The surface that the binder covered was mostly helical, with nonpolar side chains lying among polar and charged ones. It belonged to a bacterial protein containing an iron dependent repressor metal binding and dimerisation domain. All structures and binding outcomes here were computed, and none was measured in an experiment.

Target sequence: MKEVWKKFDENELTHSSAHHLMAIFELLKTKGYARGIDVAKHLGITRGSVAITLKQLKKKGLISEDENKFFQLSQPGKDLVNTVLSKRHILIKFLKEVLQLSPMNAEIDACKIEHLISQEMGEKLLMFMGFFMSDRMEVKEFKAGFKEFTFACQSTETCQVCETECFYSGKTEQDIIQME

The starting minibinder, 66 residues long: DPDDITLNEALIYHYQYYNYKEGKEKGSIYGAITEEEAQEAYEKFRRYLEKNYGKNDKFLDELLEN

Co-folded model of the target and the binder:
Amino acid sequence: MKEVWKKFDENELTHSSAHHLMAIFELLKTKGYARGIDVAKHLGITRGSVAITLKQLKKKGLISEDENKFFQLSQPGKDLVNTVLSKRHILIKFLKEVLQLSPMNAEIDACKIEHLISQEMGEKLLMFMGFFMSDRMEVKEFKAGFKEFTFACQSTETCQVCETECFYSGKTEQDIIQME
Amino acid sequence: DPDDITLNEALIYHYQYYNYKEGKEKGSIYGAITEEEAQEAYEKFRRYLEKNYGKNDKFLDELLEN
């Protein structure tokens, strides 16, 4: 397990491979079975494209296919899915609690990036969330200051963060509110 | 150290426990583990958190409950 996981992690999971693995997991969870056509329908892509990716996942030992063309996750496949879902959960907490995104956008954005973050980013994010959810005074001050600052982004010149013209440059508070 | 797990191992244990809890509440059987295995996963993830940032029950509650 550790050697396979380390080797796979070093080779990085592609966006397509991650989406196909997650599709199989969701189909198994909700329908109890997953076939190539089900994966294609779930992802909104062609059966030919799905067949190519599933063949690669089988070769890597992450899924298996029975004689009736039903797919299952191998134990390494389940482990990989679990790490992705764990990262998704942590990301949702960050987006909701720190950045105060709406619940729907927090989930959508977490799903988009959950398989893209490095091991280092995942570790630092987990540590930061441990700090941010503590009762430390520094956290309380951060939350209060950040809440007030959100409308101060009506800067007029070069943004210190972007180091270029600010995304909100030239916009009034009224303009920003209409953007939602 | 046999209690030293990697981040990836901790993430696996985190979602094994969460999947058990969610499956028990919603009746899903996919990926089901026993209650004993779920308790082991919880304890391993908890020890990882405590080792890496000390005891923080509020963080654990927020991460595992919703």
């Amino acid at each position: 397990m550790k050697e396979v996981w380390k080797k796979f992690d070093e080779n990085e999971l592609t966006h397509s491979s991650a989406h196909h693995l997650m599709a199989i997991f969701e189909l198994l969870k909700t329908k109890g079975y997953a076939r190539g056509i089900d994966v294609a329908k779930h992802l909104g892509i062609t059966r030919g494209s799905v067949a190519i990716t599933l063949k690669q996942l089988k070769k890597k030992g992450l899924i298996s296919e029975d004689e009736n063309k039903f797919f299952q996750l191998s134990q390494p496949g389940k482990d990989l899915v679990n790490t992705v879902l764990s990262k998704r959960h942590i990301l949702i907490k960050f987006l909701k609690e720190v950045l105060q995104l709406s619940p729907m956008n927090a989930e959508i954005d977490a799903c988009k990036i959950e398989h893209l973050i490095s091991q280092e980013m995942g570790e630092k994010l987990l540590m930061f969330m441990g700090f941010f959810m503590s009762d430390r005074m520094e956290v309380k001050e951060f939350k209060a200051g950040f809440k007030e600052f959100t409308f101060a982004c009506q800067s007029t010149e070069t943004c210190q963060v972007c180091e270029t013209e600010c995304f909100y440059s030239g916009k009034t508070e009224q303009d920003i509110i209409q953007m939602e | 150290d046999p209690d030293d797990i990697t981040l990836n191992e901790a993430l696996i244990y985190h979602y094994q426990y969460y999947n058990y809890k969610e499956g028990k509440e919603k009746g899903s059987i996919y990926g089901a583990i026993t209650e004993e295995e779920a308790q082991e996963a919880y304890e391993k993830f908890r020890r990882y958190l405590e080792k890496n940032y000390g005891k923080n029950d509020k963080f654990l509650d927020e991460l595992l409950e919703n």

The binder's first helix lay along target residues D79 to H89, and the loop after it reached target F25 and L28. Its second and third helices covered the target's nonpolar stretch around L126 and M133. Each design was made from, and compared with, the best one so far, called the parent.

The first mutation was N8->S, in helix 1, and the prediction, in a word, was worse. The asparagine had only grazed target T83 and Q119, yet with serine the binder could not be placed reliably. Such light contacts did not explain the loss.

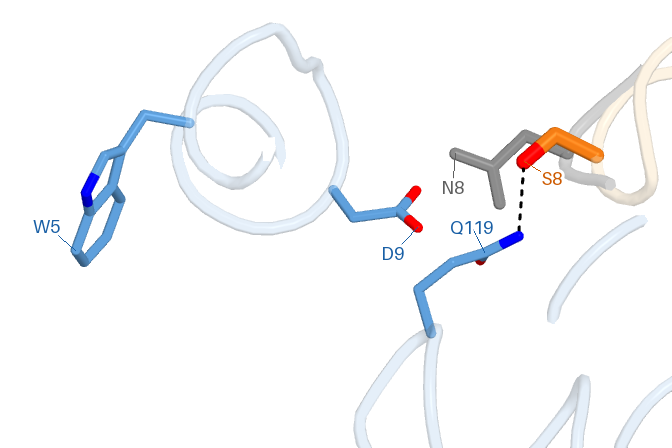
Binder N8->S with target W5, D9 and Q119, showing the old side chain in gray, the new one in orange and target residues in blue. Dashes in these pictures mark polar contacts in a single prediction; the text follows the consensus of the predictions, so the two can differ.

There was reason to expect that L63->A, in helix 3, weakened binding. The leucine had rested against target I90 while its backbone hydrogen-bonded to target H89, and the variant had no dependable docked position. Alanine keeps the backbone groups, so the missing nonpolar bulk was the likelier cause.

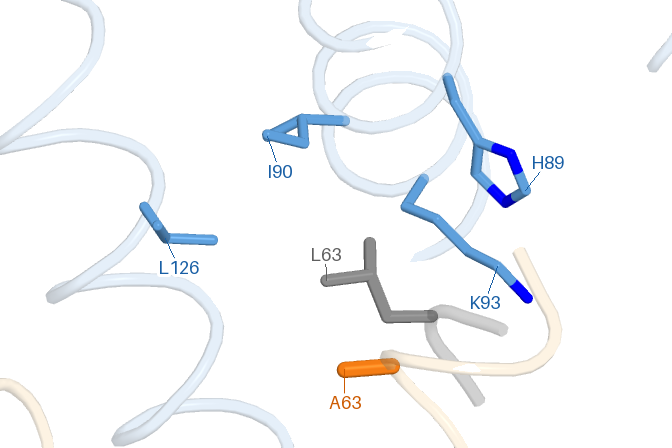
Binder L63->A, laid onto the parent's pose, with target H89, I90, K93 and L126.

Carrying L7->F in helix 1, the binder was greatly improved in predicted binding. Phenylalanine kept the leucine's contacts with target Q119, G122 and E123 and also reached L126. Glycine leaves a hollow on a helix surface, and the larger ring plausibly filled the one at target G122 better. Elsewhere, binder I12 met target N82, and binder S28 and Y30 met target K29. This design became the parent.

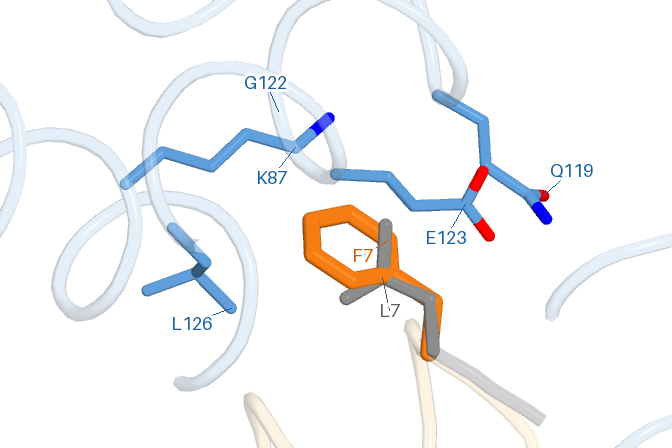
Binder L7->F with target Q119, G122, E123 and L126.

For L11->V/N56->S/K58->I/N66->E, the computed verdict was far worse. In the parent, L11 had sat against target T83, S86 and K87, N56 had hydrogen-bonded to the backbone of target G130, K58 had paired with target D135, and N66 had brushed target K93. The variant gave no trustworthy complex. Lost packing or lost polar contacts could have been responsible, but the mutations were not tested separately.

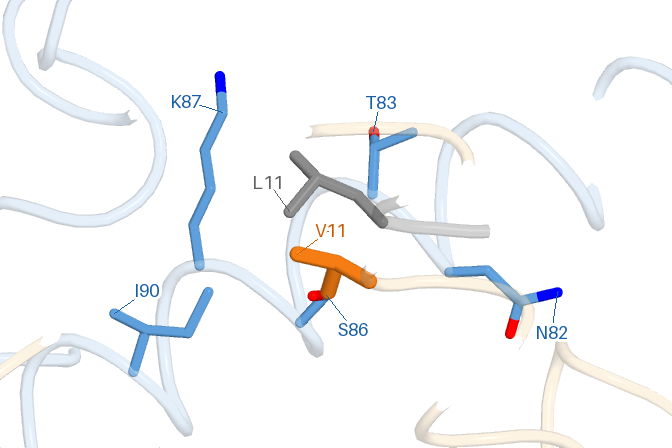
Binder L11->V, laid onto the parent's pose, with target T83, S86 and K87.

N8->F/E9->W/I12->H/I29->F was expected to make binding much weaker. Of these binder residues, only I12 had been well engaged, against target D79, N82 and T83. N8 had made glancing contact, and E9 and loop residue I29 had no steady partner. No reliable arrangement emerged, perhaps because the added rings crowded the interface or disturbed the binder's fold.

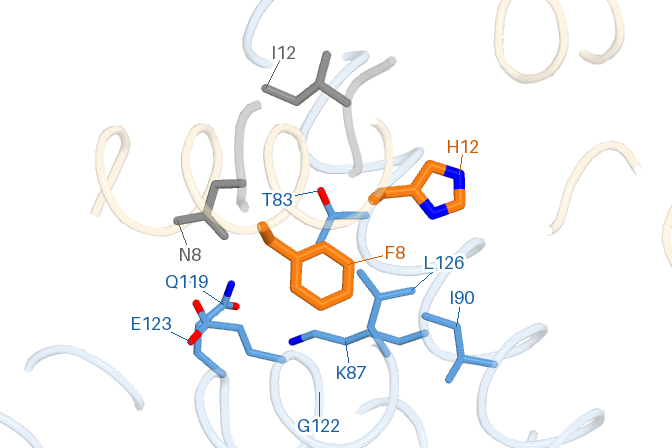
Binder N8->F/I12->H with target T83, K87, Q119 and E123.

With Y15->Q/E65->S, modelled binding was far better than the parent's. In helix 1, glutamine kept the tyrosine's contacts with target N82, L85 and S86 and added hydrogen bonds to target H89 and the S86 backbone. Near the C terminus, serine hydrogen-bonded to target K93 through both backbone and side chain, where glutamate had hardly made contact. Binder N19 also bonded to target N82. The new hydrogen bonds probably outweighed the losses, which included the salt bridge from binder K58 to target D135. Both mutations were carried forward, and neither could be credited alone.

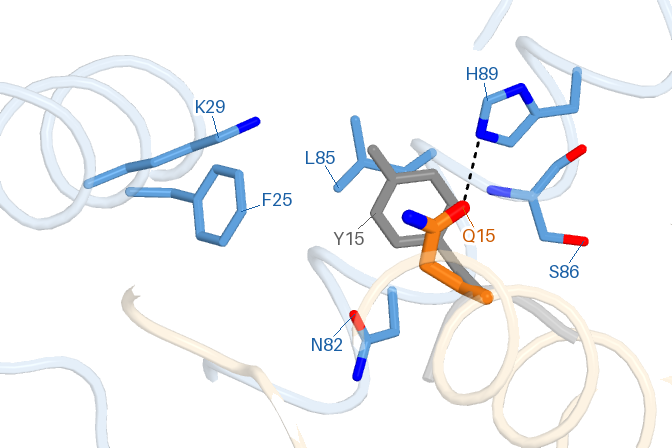
Binder Y15->Q with target N82, L85, S86 and H89.

The prediction for S28->Y, in the loop after helix 1, came down to one word, neutral. Serine had no steady partner, whereas tyrosine lay against target K29 and T30. Binder Y30 meanwhile lost touch with target L73, so the loop may simply have traded contacts. The parent was kept.

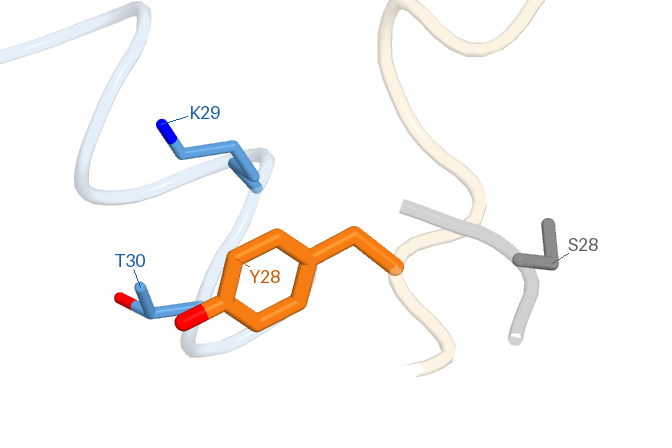
Binder S28->Y with target K29 and T30.

Y18->L, in helix 1, was expected to make binding neither stronger nor weaker. Leucine leaned on target H89 as tyrosine had, suggesting that the ring was dispensable. Among other shifts, binder H14 regained contact with target H89, while binder Q15 lost its hydrogen bond to that histidine. The parent again stayed.

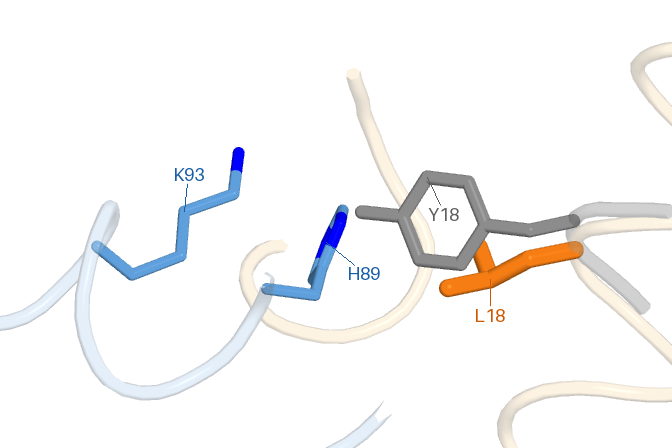
Binder Y18->L with target H89 and K93.

Carrying E22->Q in helix 1, the binder was impaired in predicted binding. Glutamate had formed a salt bridge with target K29, whereas glutamine found no lasting partner, and binder I12 and Q15 also lost some packing. Because glutamine is nearly the same size as glutamate but neutral, the comparison pointed to the negative charge as the useful feature.

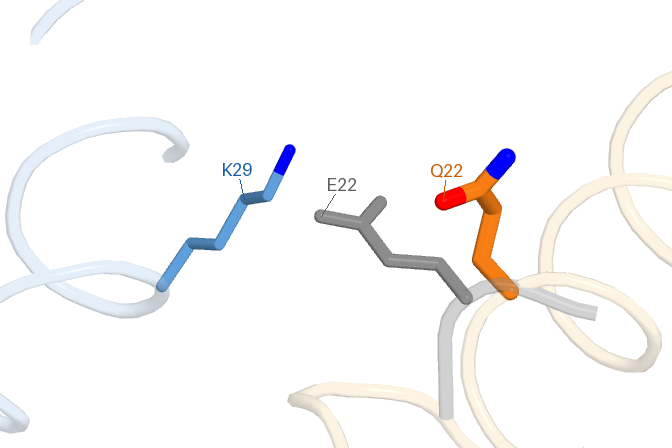
Binder E22->Q with target K29.

Summed up in a word, the prediction for Y18->L/S28->Y/G31->D/F59->L was better. Binder L18 stayed against target H89, and binder Y28 reached target K29 and T30. In the loop, aspartate formed a salt bridge with target K78, where glycine had no steady contact. In helix 3, leucine retained target M129 and G130 but gave up the phenylalanine's contacts with L126 and M133. Binder K58 also regained its pairing with target D135.

The first two mutations had each been neutral alone, so the gain may have come from G31->D, F59->L or the combination. All four passed into the new parent.

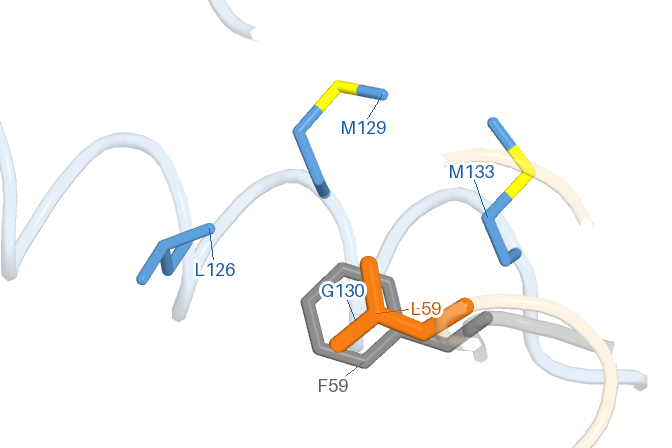
Binder F59->L with target L126, M129, G130 and M133.

There were grounds to expect much weaker binding from L11->H/L63->Q. Binder L11 had nestled against target T83, S86 and K87, and the backbone of binder L63 had bonded to target H89. With both leucines made polar, the binder found no convincing position. This agreed with the earlier losses involving these sites and suggested a need for leucine-like side chains, without showing which mutation cost more.

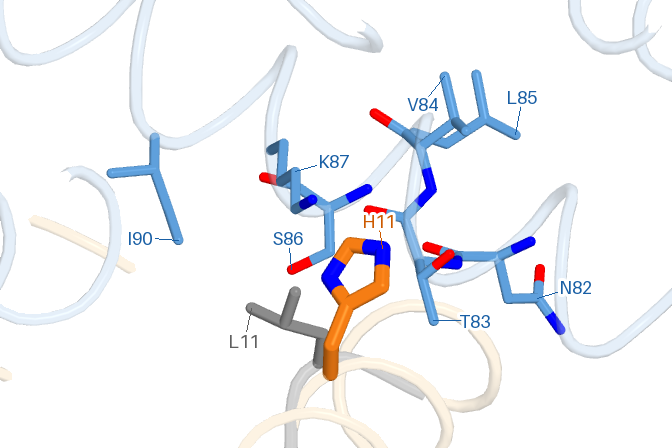
Binder L11->H, laid onto the parent's pose, with target T83, S86, K87 and I90.

With Q16->S/L59->S, the binder fell below the parent in computed binding. Binder position 16 only skimmed target N82 before and after. At position 59, serine hydrogen-bonded to the backbone of target G130 and S134 and touched M133, but lost the leucine's contact with M129. Binder N56 also lost its bond to target G130. A polar group must shed water to enter an interface, and here the new bonds may not have repaid that cost and the loss of leucine.

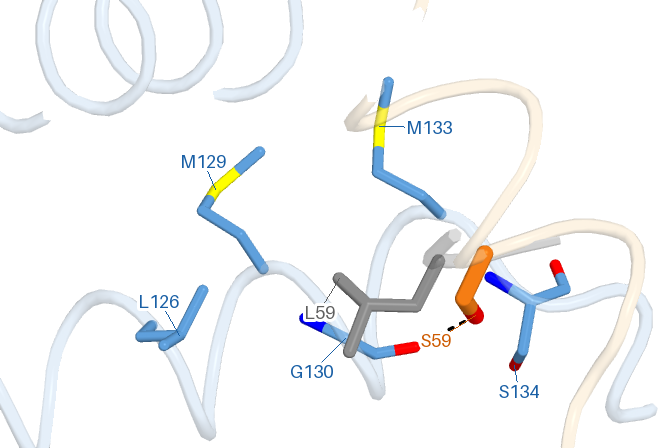
Binder L59->S with target M129, G130, M133 and S134.

For D31->P/E62->F, the modelled result was neutral. Proline exchanged the salt bridge to target K78 for contact with target F25. In helix 3, phenylalanine lay against target K93, E97 and M133, removing a negative charge that had sat close to E97. A lost attraction and a relieved repulsion may have cancelled, or both may have mattered little. Neither mutation was kept.

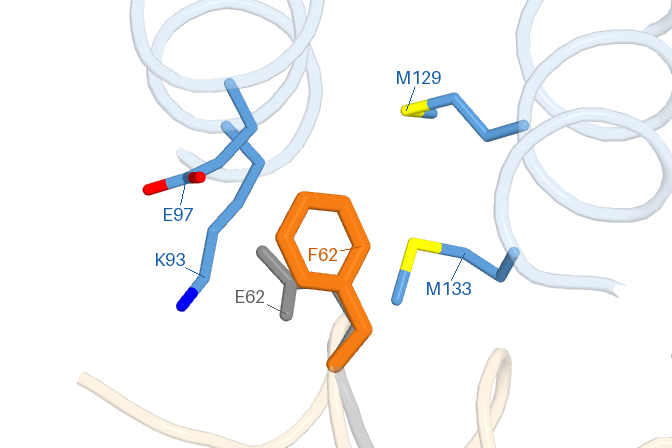
Binder E62->F with target K93, E97, M129 and M133.

D1->S was expected to leave binding about where it was. Neither aspartate nor serine at the binder's N terminus made steady contact with the target, which fitted the outcome, and the parent was retained.

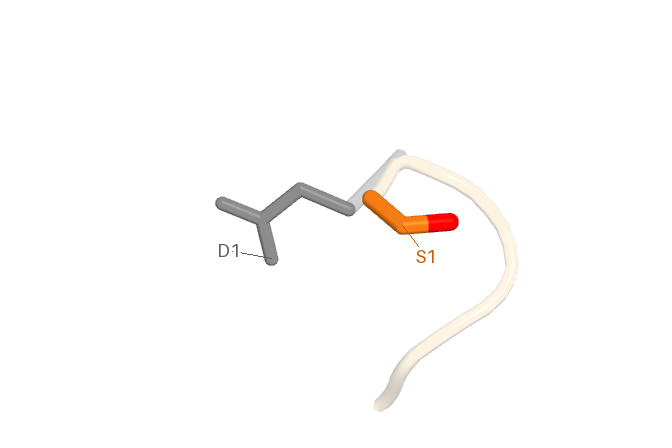
Binder D1->S, with no target residue close enough to be drawn.

Carrying L11->I/Q15->M/L49->Y/Y53->I, the binder was severely impaired in predicted binding. In helix 1, I11 and M15 kept their neighbours, but both positions lost hydrogen bonds to target S86. In helix 2, Y49 pressed more closely on target L126, while I53 stayed against target L126 and M127 without the tyrosine's bond to the E123 backbone. The salt bridge to target D135 disappeared too. With much of the packing preserved, lost polar contacts were a plausible cause, even though binder Y48 gained a bond to target E123.

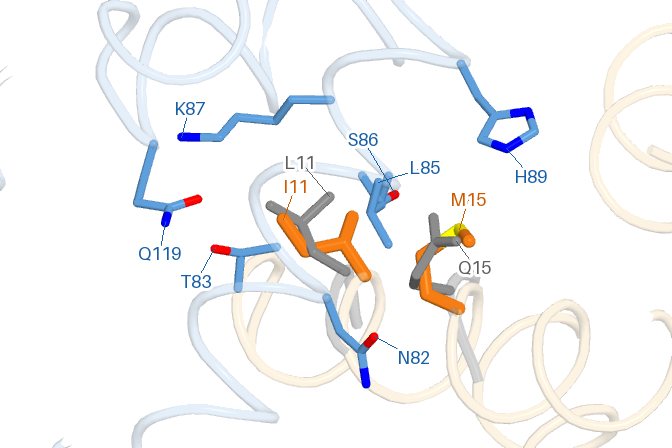
Binder L11->I/Q15->M with target N82, T83, L85, S86, K87 and H89.

The prediction for F7->P/D31->M was, in short, far worse. The mutations removed the ring lying against target Q119, G122, E123 and L126, along with the charge paired with target K78, and the bound arrangement became uncertain. Proline lacks the backbone hydrogen used in helical bonding, and D31 had been replaced in a neutral design, so suspicion fell mainly on F7->P, although it was not tested alone.

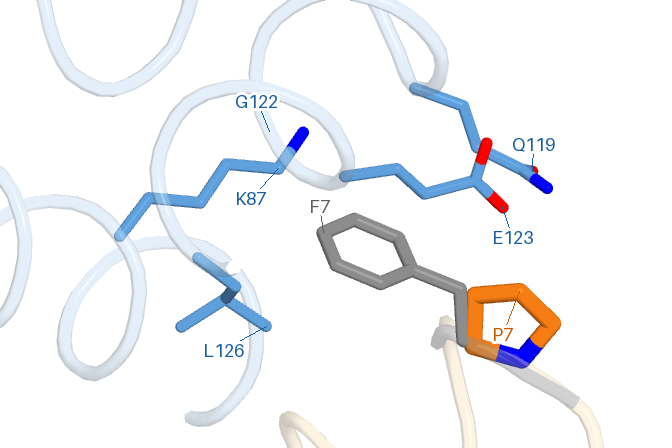
Binder F7->P, laid onto the parent's pose, with target Q119, G122, E123 and L126.

There was reason to expect weaker binding from Y30->W/N66->Y. The loop tyrosine had touched target F25, L28 and K29, but tryptophan kept only F25, and binder Y28 lost target T30. At the C terminus, Y66 replaced the asparagine's faint contacts with a backbone hydrogen bond to target K93. The bulkier tryptophan may have fitted the loop's site too poorly for that bond to compensate.

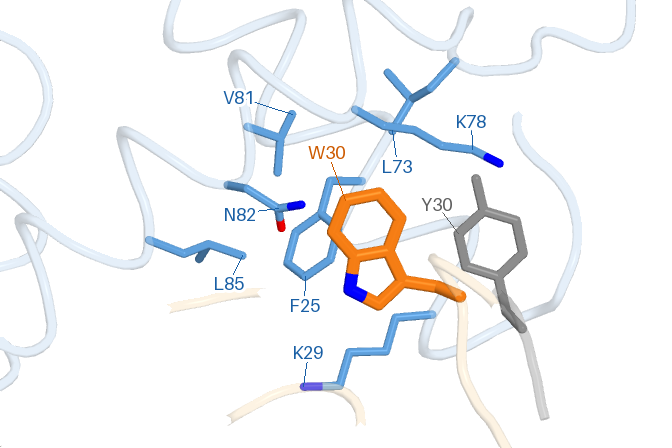
Binder Y30->W with target F25, K29, L73 and K78.

The best design overall carried L7->F/Y15->Q/Y18->L/S28->Y/G31->D/F59->L/E65->S. It was predicted to bind far better than the start, and its interface was modelled with confidence.

Its sequence: DPDDITFNEALIYHQQYLNYKEGKEKGYIYDAITEEEAQEAYEKFRRYLEKNYGKNDKLLDELLSN

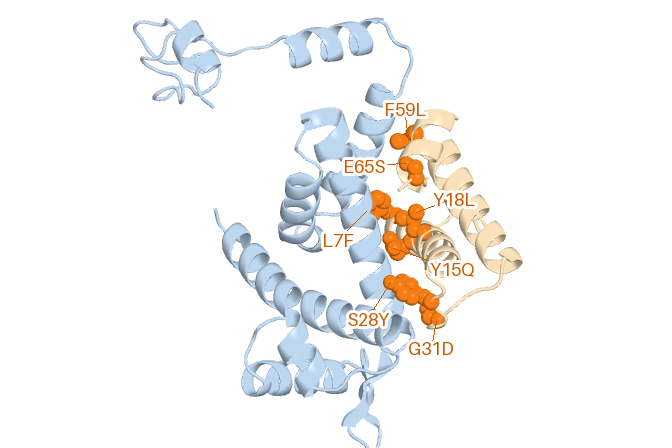
The whole final complex, with the target in pale blue, the binder in pale orange and side chains that differ from the start as orange spheres.

Taken together, the predictions favored an interface built on helix 1. The clearest preferences were phenylalanine at binder position 7, over target G122 and L126, and a negative charge at 22, facing target K29. Asparagine at binder 8 and leucine at 63 also did better than the smaller residues tried. Evidence from combined mutations supported leucine at binder 11 and glutamine at 15 around target S86, tyrosine at 30 against target F25 and L28, a nonpolar residue at 59 beside target M129, and serine at 65 near target K93. Binder positions 1, 18 and 28 tolerated the alternatives tested, as did 31 and 62 when changed together.

The predictions argued against proline at binder position 7, several new rings at once in and after helix 1, polar replacements for the interface leucines, and giving up the hydrogen bonds to target S86 in exchange for packing alone.